# Minibinder mutations against an ACT domain-containing protein

The target was an ACT domain-containing protein from *Ignisphaera aggregans*.

Target sequence: MSSVSQIVREIVLSDPCTLQCILNDIVNYTKLSKKITPLVNELAGHSVNIDTVKMALIRFANKAMREFSLLRRDVAEVLAKSSIEIRTGISIITLKNLAFTKIASMIPGLTQRARFVAIMQSLLVTTLVLDNETADEIIAKLSKEDIVQLQKDYAAIVIVSPIEIMYTPGVLSYITNILALNNVNIVHIESCYTDTIIVVSREDLLKAFQVLSRYIDASKKLTQSRQAQEPQTIDLGYE

Starting binder sequence: GRRARRFRRAFRRFLRDFNRDEGRVLYREFEANDNSMSEEEMRPISRRYDRVYARAFRRFLREFRRRN

The two are predicted to dock like this:
């Protein structure tokens, strides 16, 4: 990404009204370019042609609009009905599977009282995602050799979706892709029935929420707009 | 060029510091709310942080311009 392109990107991202106009394809790019070129010149430290700024704006806009156009109708319908819940004070404990046997008897009680529980076992390790307080109880029963990794003070983003997520290919792929495109690291991911659980660092929490929320909102608008604009054509044999 | 490389480095530091500092503020807000927030509770917070970012970014641009 060129220096001018980076400067233009950050100018647009700092102005939510301009960004919304771009995403709704109502921008006059010649006028916008003229408006921001003085600022671009000052930040670049040299004169930048208005047409260069205009092309950078158009490239940004095309990328942003293209990312929204990758959203299939069936994926959008699932996302439009989805909601987000966020939990903080989350620990991630990765244990050797043999060490898990030391605390296995605690699990039934923990699942009844813990504010958050997610457990996943692979061939060699078991990962427990728990509130910090419950995690401390488990850690107290273990030695350092039992613990492969311990991470504390993380956040869990729970995306609660309608049942259709189980039968709609691409929903999870879309979610992980938009997080990756926005440089959000997924520390742990789990799918449980209609819930998608994504663990992120506290530094990434706000960006992760904003990205996911923006795409859910866009999905709502897309599904509502298409219903309002499409003729009522019933393809189940109406004649 | 050289100014572009200085901008990219300075911007990465700005983002790192902004995200770290604002992430800590947000985390304390969650702690005050029993470590849990719904999407509806998060929306006004997200809008506030958008405004905070916009102001911080404009200040960053002004300071970068002054030094470079």
């Amino acid at each position: 990404m060129s220096s001018v392109s980076q400067i233009v990107r950050e100018i647009v991202l700092s102005d939510p009204c301009t960004l919304q106009c771009i995403l709704n394809d109502i921008v006059n790019y010649t006028k916008l370019s003229k408006k921001i070129t003085p600022l671009v010149n000052e930040l670049a430290g040299h004169s930048v042609n208005i047409d260069t700024v205009k092309m950078a704006l158009i490239r940004f806009a095309n990328k942003a609009m293209r990312e929204f156009s990758l959203l299939r109708r069936d994926v959008a319908e699932v996302l439009a009905k989805s909601s987000i819940e966020i939990r903080t004070g989350i620990s991630i404990i990765t244990l050797k599977n043999l060490a898990f046997t030391k605390i296995a008897s605690m699990i039934p009680g923990l699942t009844q009282r813990a504010r958050f529980v997610a457990i996943m076992q692979s061939l060699l390790v078991t990962t427990l995602v728990l509130d910090n307080e419950t995690a401390d109880e488990i850690i107290a029963k273990l030695s350092k050799e039992d613990i492969v990794q311990l991470q504390k003070d993380y956040a869990a983003i729970v995306i609660v979706s309608p049942i259709e997520i189980m039968y709609t290919p691409g929903v999870l792929s879309y979610i992980t892709n938009i997080l990756a495109l926005n440089n959000v690291n997924i520390v742990h991911i789990e799918s449980c029935y209609t819930d998608t659980i994504i663990v992120v660092s506290r530094e990434d929490l706000l960006k992760a929420f904003q990205v996911l929320s923006r795409y859910i909102d866009a999905s709502k608008k897309l599904t509502q707009s298409r219903q309002a604009q499409e003729p009522q054509t019933i393809d189940l044999g109406y004649e | 060029g050289r100014r572009a490389r200085r901008f990219r480095r300075a911007f990465r530091r700005f983002l790192r510091d902004f995200n770290r500092d604002e992430g800590r503020v947000l985390y304390r807000e969650f702690e005050a709310n029993d470590n849990s927030m719904s999407e509806e509770e998060m929306r006004p917070i997200s809008r506030r942080y958008d405004r905070v970012y916009a102001r911080a970014f404009r200040r960053f641009l002004r300071e970068f311009r002054r030094r470079n």

All structures and binding effects here were computed rather than measured, and may be mistaken.

## Step 1: E39→N

Binder E39, in the second helix, hydrogen-bonded to the backbone of target I84 and lay near the like-charged D217. Applied to the starting design, E39→N was predicted to be binding-neutral and was not kept. Asparagine only grazed I84. Relief from charge repulsion may have offset the lost hydrogen bonds.

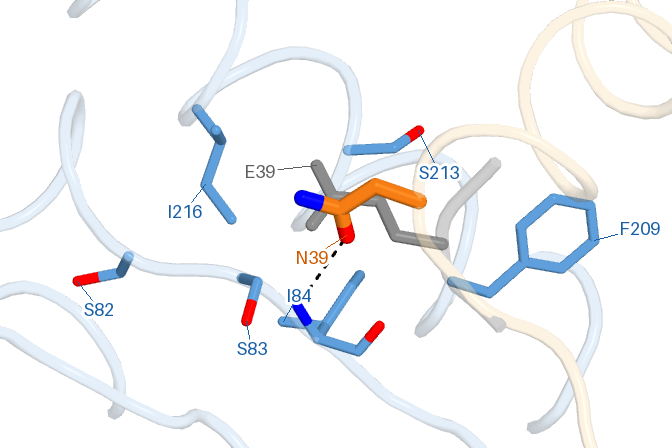
E39→N near target I84, F209 and S213, with the old side chain gray, the new one orange and target residues blue. In every panel, a dashed line is a polar contact in that particular model; the discussion ignores those that don't recur across predictions.

## Step 2: N35→Q + M37→F

Binder loop residue N35 hydrogen-bonded to target T88, while M37, in the short strand, paired its backbone with target I86. Against the target, N35→Q + M37→F was a predicted improvement on the starting design, and both mutations were carried forward.

The pose shifted, but both backbone pairings survived. Q35 hydrogen-bonded to target R115, and F37 packed against I86. A longer polar reach and added hydrophobic cover could each have helped; neither was tested alone.

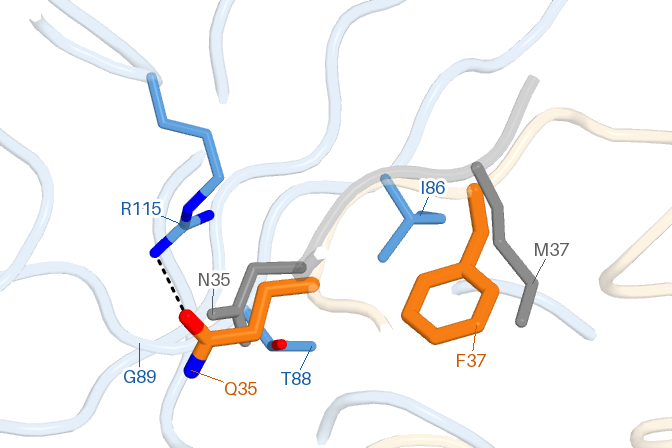
N35→Q + M37→F beside target I86, T88 and R115.

## Step 3: D34→H + M42→V

The binder was changed by D34→H + M42→V. Loop residue D34 had brushed target T88, and M42, in the second helix, had rested on target I86 and F209. Predicted binding was impaired, and the pair was dropped.

H34 found no stable partner, while V42 kept both of methionine's. Valine is shorter and less suited to helices, so it may have filled the site poorly, though the loop mutation could also have been responsible.

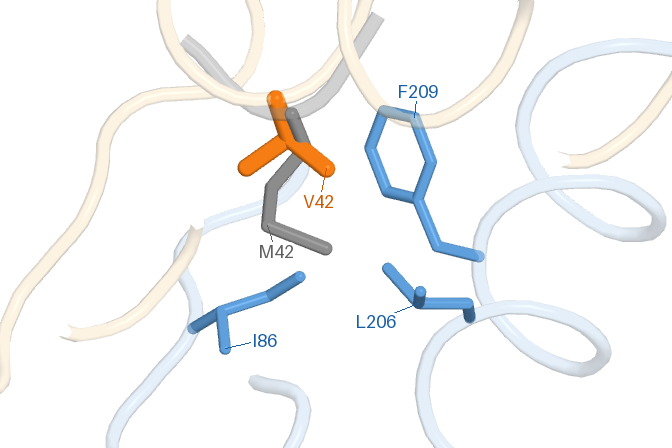
M42→V with target I86, L206 and F209.

## Step 4: F30→L

Binder F30, in the first helix, lay against target L206. Applied to the best design so far, F30→L favored binding in the prediction and was retained.

Leucine only lightly touched target T88, L205 and L206. Binder Y27 gained a hydrogen bond to target E203, while binder E31 lost one to T88. The smaller hydrophobic side chain may have let its neighbors settle more comfortably.

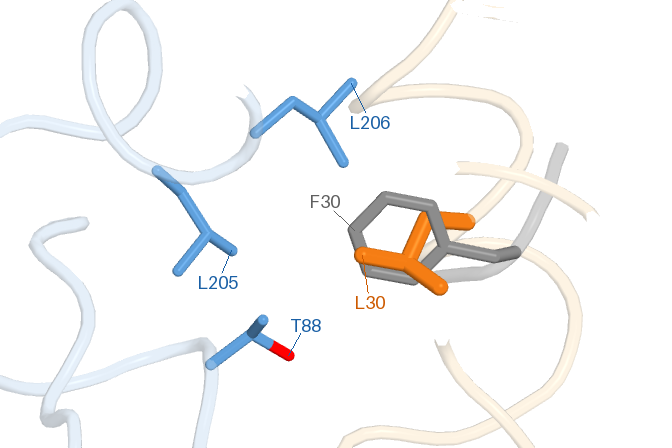
F30→L near target T88, L205 and L206.

## Step 5: A54→R

Binder A54, in the second helix, had no lasting contact with the target. A54→R was computed to be an improvement on the best design so far and was carried forward.

Arginine merely skimmed target L43. Elsewhere, binder Y27 traded target E203 for packing on T88 and L205, and binder E31 lost a salt bridge to target R202. These contacts did not clearly explain the gain.

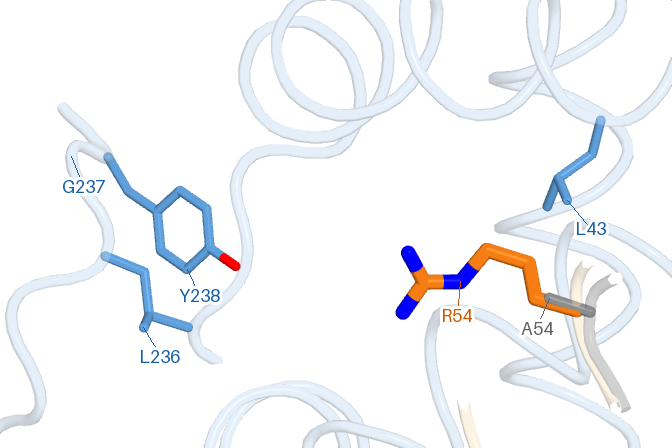
A54→R with target L43, L236, G237 and Y238.

## Step 6: A4→G + F37→D

The binder was changed by A4→G + F37→D. A4, in the first helix, had touched target M1, and F37 had paired with and covered target I86. A large predicted impairment followed, and both mutations were discarded.

The model could not place the binder reliably. Glycine can loosen a helix, and aspartate would bring a charge against hydrophobic I86, so either might have contributed.

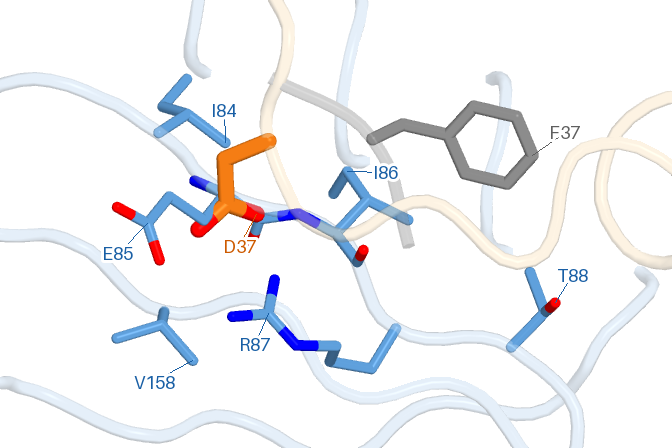
F37→D, laid onto the earlier design's pose, near target I84, I86 and T88.

## Step 7: E31→K

Binder E31, late in the first helix, packed against target T88. Applied to the best design so far, E31→K was predicted to disfavor binding and was set aside.

Lysine kept T88 and formed a salt bridge with target D153. However, binder F37 lost its packing on target I86, and the backbone of binder Q35 lost its hydrogen bond to target R115. The new ion pair apparently did not repay the disturbance to the loop and strand.

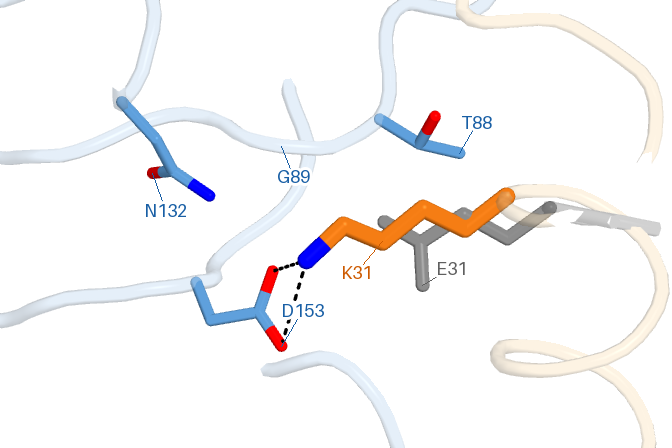
E31→K beside target T88 and D153.

## Step 8: F57→N

Binder F57, in the second helix, packed against Q6, I7 and E10 of the target's N-terminal helix. F57→N was a large predicted regression from the best design so far and was rejected.

Asparagine held no steady contact, the pose moved, and binder F7 came away from target S2, S3 and Q6. The broad nonpolar ring probably anchored this end of the interface in a way a small amide could not.

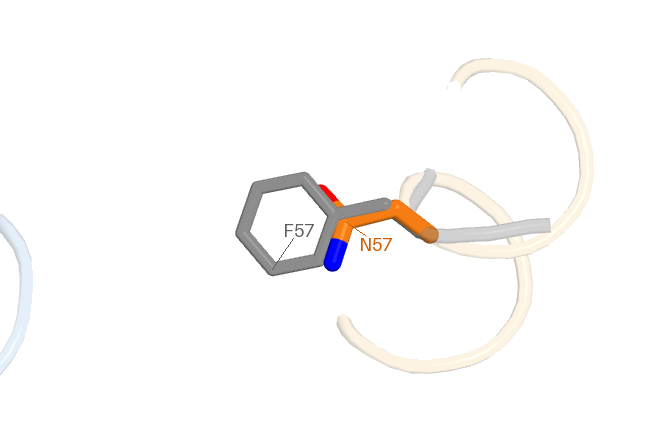
F57→N, with the old binder laid onto the new pose and no target residue near enough to be drawn.

## Step 9: F7→T

The binder was changed by F7→T, in the first helix, where the ring had covered target S2, S3 and Q6. The modelled consequence was weaker binding, so F7 stayed.

Of those partners, threonine reached only S2. New packing of binder L15 on target N183 and binder N19 on target E203 seemingly could not replace the lost coverage.

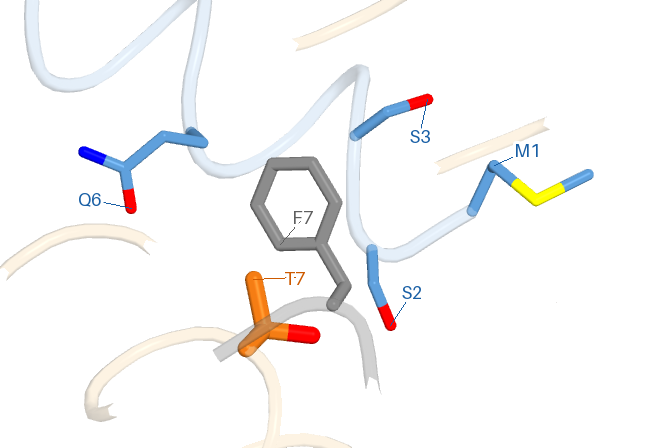
F7→T with target S2, S3 and Q6.

## Step 10: F7→Y + F37→M

Binder F7 lay on target S2, S3 and Q6, and binder F37 on target I86. Applied to the best design so far, F7→Y + F37→M strongly disfavored predicted binding and was abandoned.

No dependable pose emerged. Methionine had been tolerated at position 37 in the starting design, which cast some suspicion on tyrosine's added hydroxyl, but the two effects could not be separated.

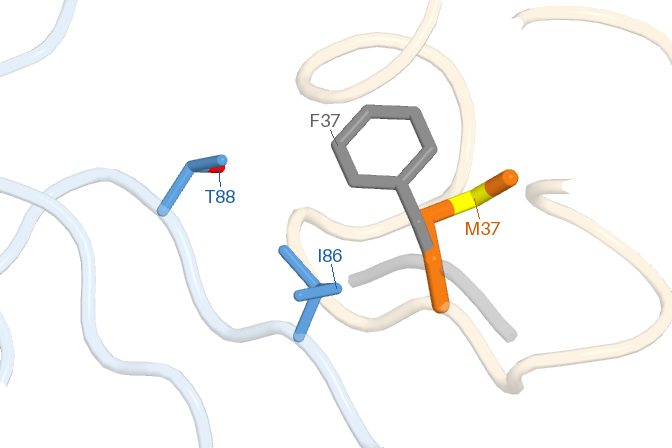
F37→M near target I86 and T88.

## Step 11: L26→S + F37→V

Binder L26, in the first helix, touched target L206, while binder F37 rested on target I86. L26→S + F37→V was computed as a major regression from the best design so far and was not kept.

Serine still reached L206. Valine kept the backbone pairing with I86 but not the packing, and binder E39 lost its backbone pairing with target I84. Shrinking two hydrophobic side chains may have left the strand poorly supported.

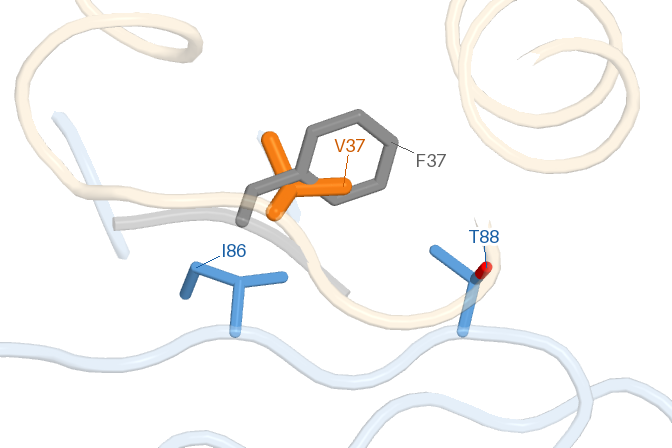
F37→V beside target I86 and T88.

## Step 12: E39→R

The binder was changed by E39→R. The glutamate had hydrogen-bonded to target I84, packed on I84 and F209, and sat near D217. Predicted binding suffered, and E39 remained.

Arginine kept the backbone pairing with I84, hydrogen-bonded to target S213 and formed a salt bridge with D217. But binder R43 lost its own bridge to D217, and R39 approached the positive target K220. The mutation probably just exchanged one ion pair for another while adding repulsion.

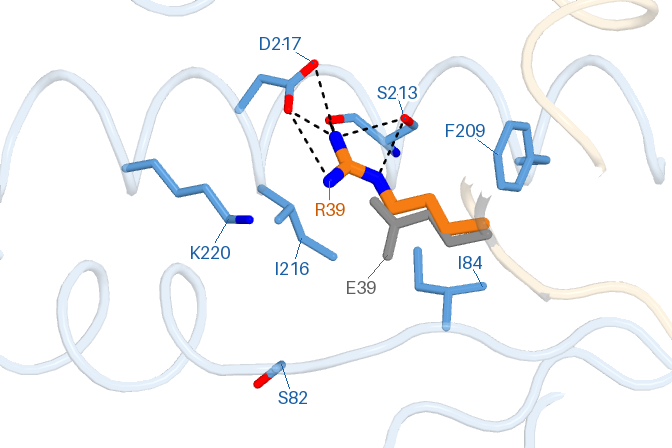
E39→R among target I84, S213, D217 and K220.

## Step 13: E39→M

Binder E39 again started out against target I84 and F209, close to D217. Applied to the best design so far, E39→M was neutral for predicted binding and was not adopted.

Methionine preserved the backbone pairing and extended its packing to target S213 and I216, but gave up the side-chain hydrogen bond to I84. That loss may have balanced the extra packing and the removal of charge repulsion.

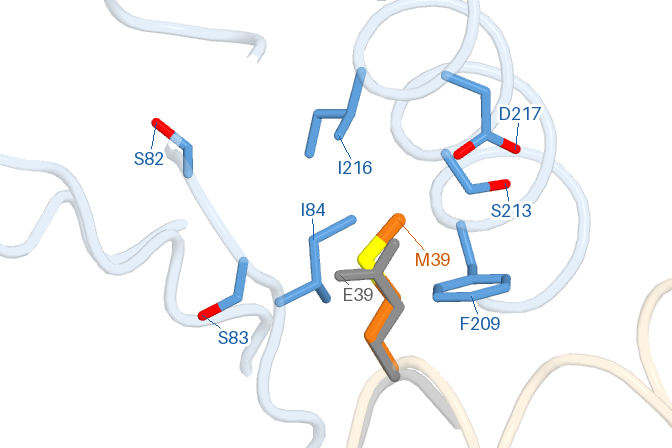
E39→M with target I84, F209, S213 and I216.

## Step 14: Q35→H + F37→I

Binder Q35 paired with target T88 and hydrogen-bonded to R115, and binder F37 packed on target I86. Q35→H + F37→I was a steep predicted regression from the best design so far and was discarded.

Both backbone pairings persisted. Histidine hydrogen-bonded to T88 and only packed against R115, while isoleucine did not pack on I86. Strand pairing alone seemed insufficient, though the cost of each mutation remained unknown.

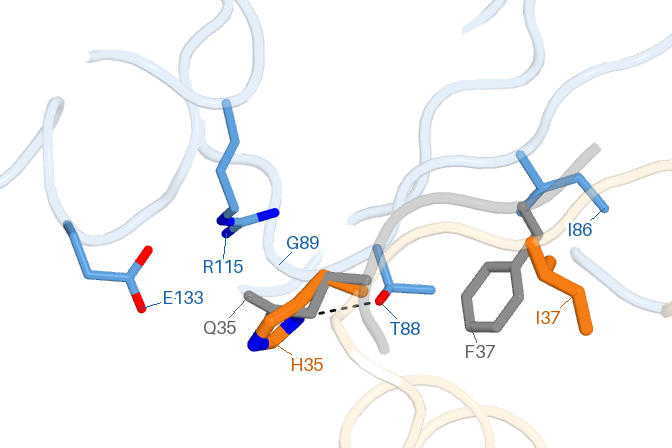
Q35→H + F37→I near target I86, T88 and R115.

## Step 15: L61→P

The binder was changed by L61→P, late in the second helix, where leucine had packed against target I7. Modelled binding was severely impaired, and L61 stayed.

Proline touched target L43 instead. Binder Y53 lost its packing on target E10, and binder R65 left target H46. Lacking a backbone NH, proline likely distorted the helix that presented these side chains.

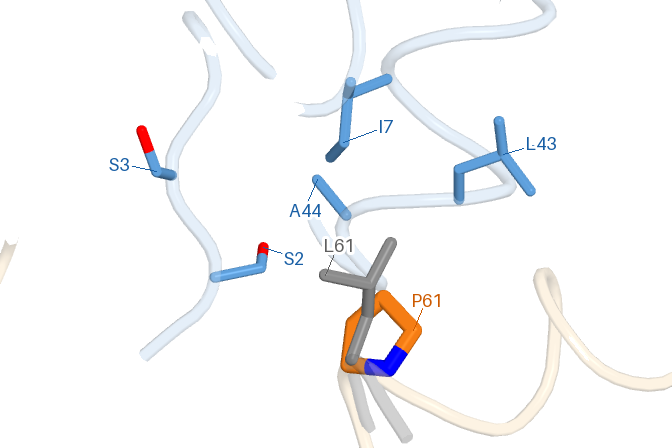
L61→P with target I7 and L43.

## Step 16: Y27→K + R54→Q

Binder Y27, in the first helix, packed on target T88, R202 and L205, while binder R54 just reached target L43. Applied to the best design so far, Y27→K + R54→Q was predicted to disfavor binding heavily and was dropped.

Lysine retained only R202, a like charge, and glutamine had no stable partner. Lost aromatic packing and new repulsion offered a plausible explanation, but removing the arginine that had helped in step 5 may also have mattered.

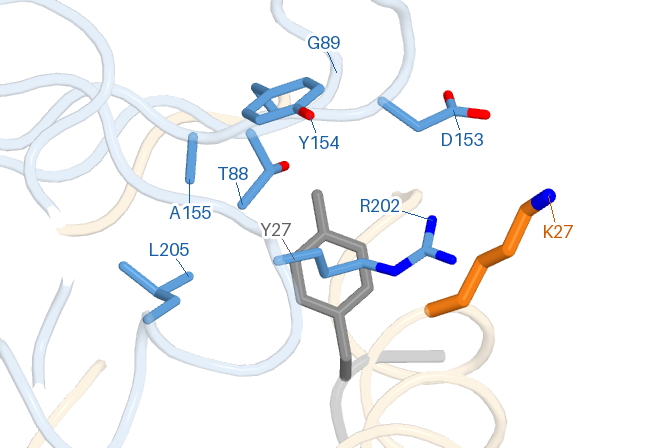
Y27→K among target T88, R202 and L205.

## The resulting design

The best design overall came from step 5 and carried F30→L + N35→Q + M37→F + A54→R. It had a confidently modelled interface and was predicted to bind far better than the start.

Final binder sequence: GRRARRFRRAFRRFLRDFNRDEGRVLYRELEANDQSFSEEEMRPISRRYDRVYRRAFRRFLREFRRRN

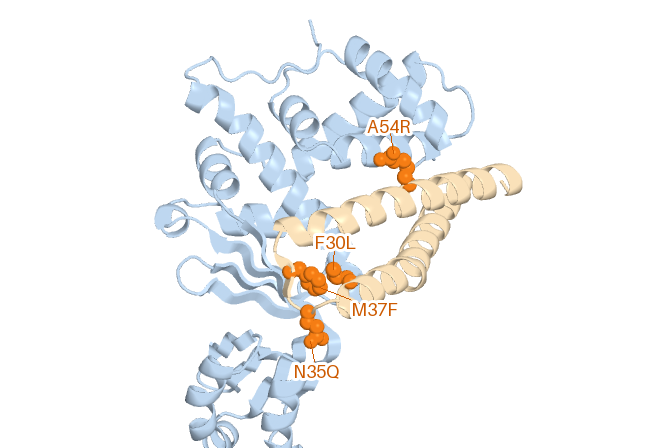
The final complex, with the target pale blue, the binder pale orange and the side chains that differ from the start as orange spheres.

## What this target wants from a binder

The predictions favored backbone pairing of binder positions 35, 37 and 39 with target T88, I86 and I84, backed by side-chain contacts. Glutamine at 35 reached target R115, and phenylalanine at 37 covered I86. Every replacement of F37 fared much worse, although each came with a second mutation.

At the target's N-terminal helix, the models favored phenylalanine at binder positions 7 and 57 and a helix-compatible leucine at 61. Along target R202 to F209, the best design used hydrophobic or aromatic binder residues L26, Y27, M42 and Y49, none tested alone. Leucine was preferred to phenylalanine at 30, and arginine to alanine at 54. Binder R43, D50 and R58 formed salt bridges with target D217, R214 and E42, respectively.

Binder position 39 tolerated glutamate, methionine and, in the starting design, asparagine. The predictions argued against small polar residues at 7 and 57, proline at 61, and positive charges at 31 or 39, where new salt bridges came at the expense of existing contacts.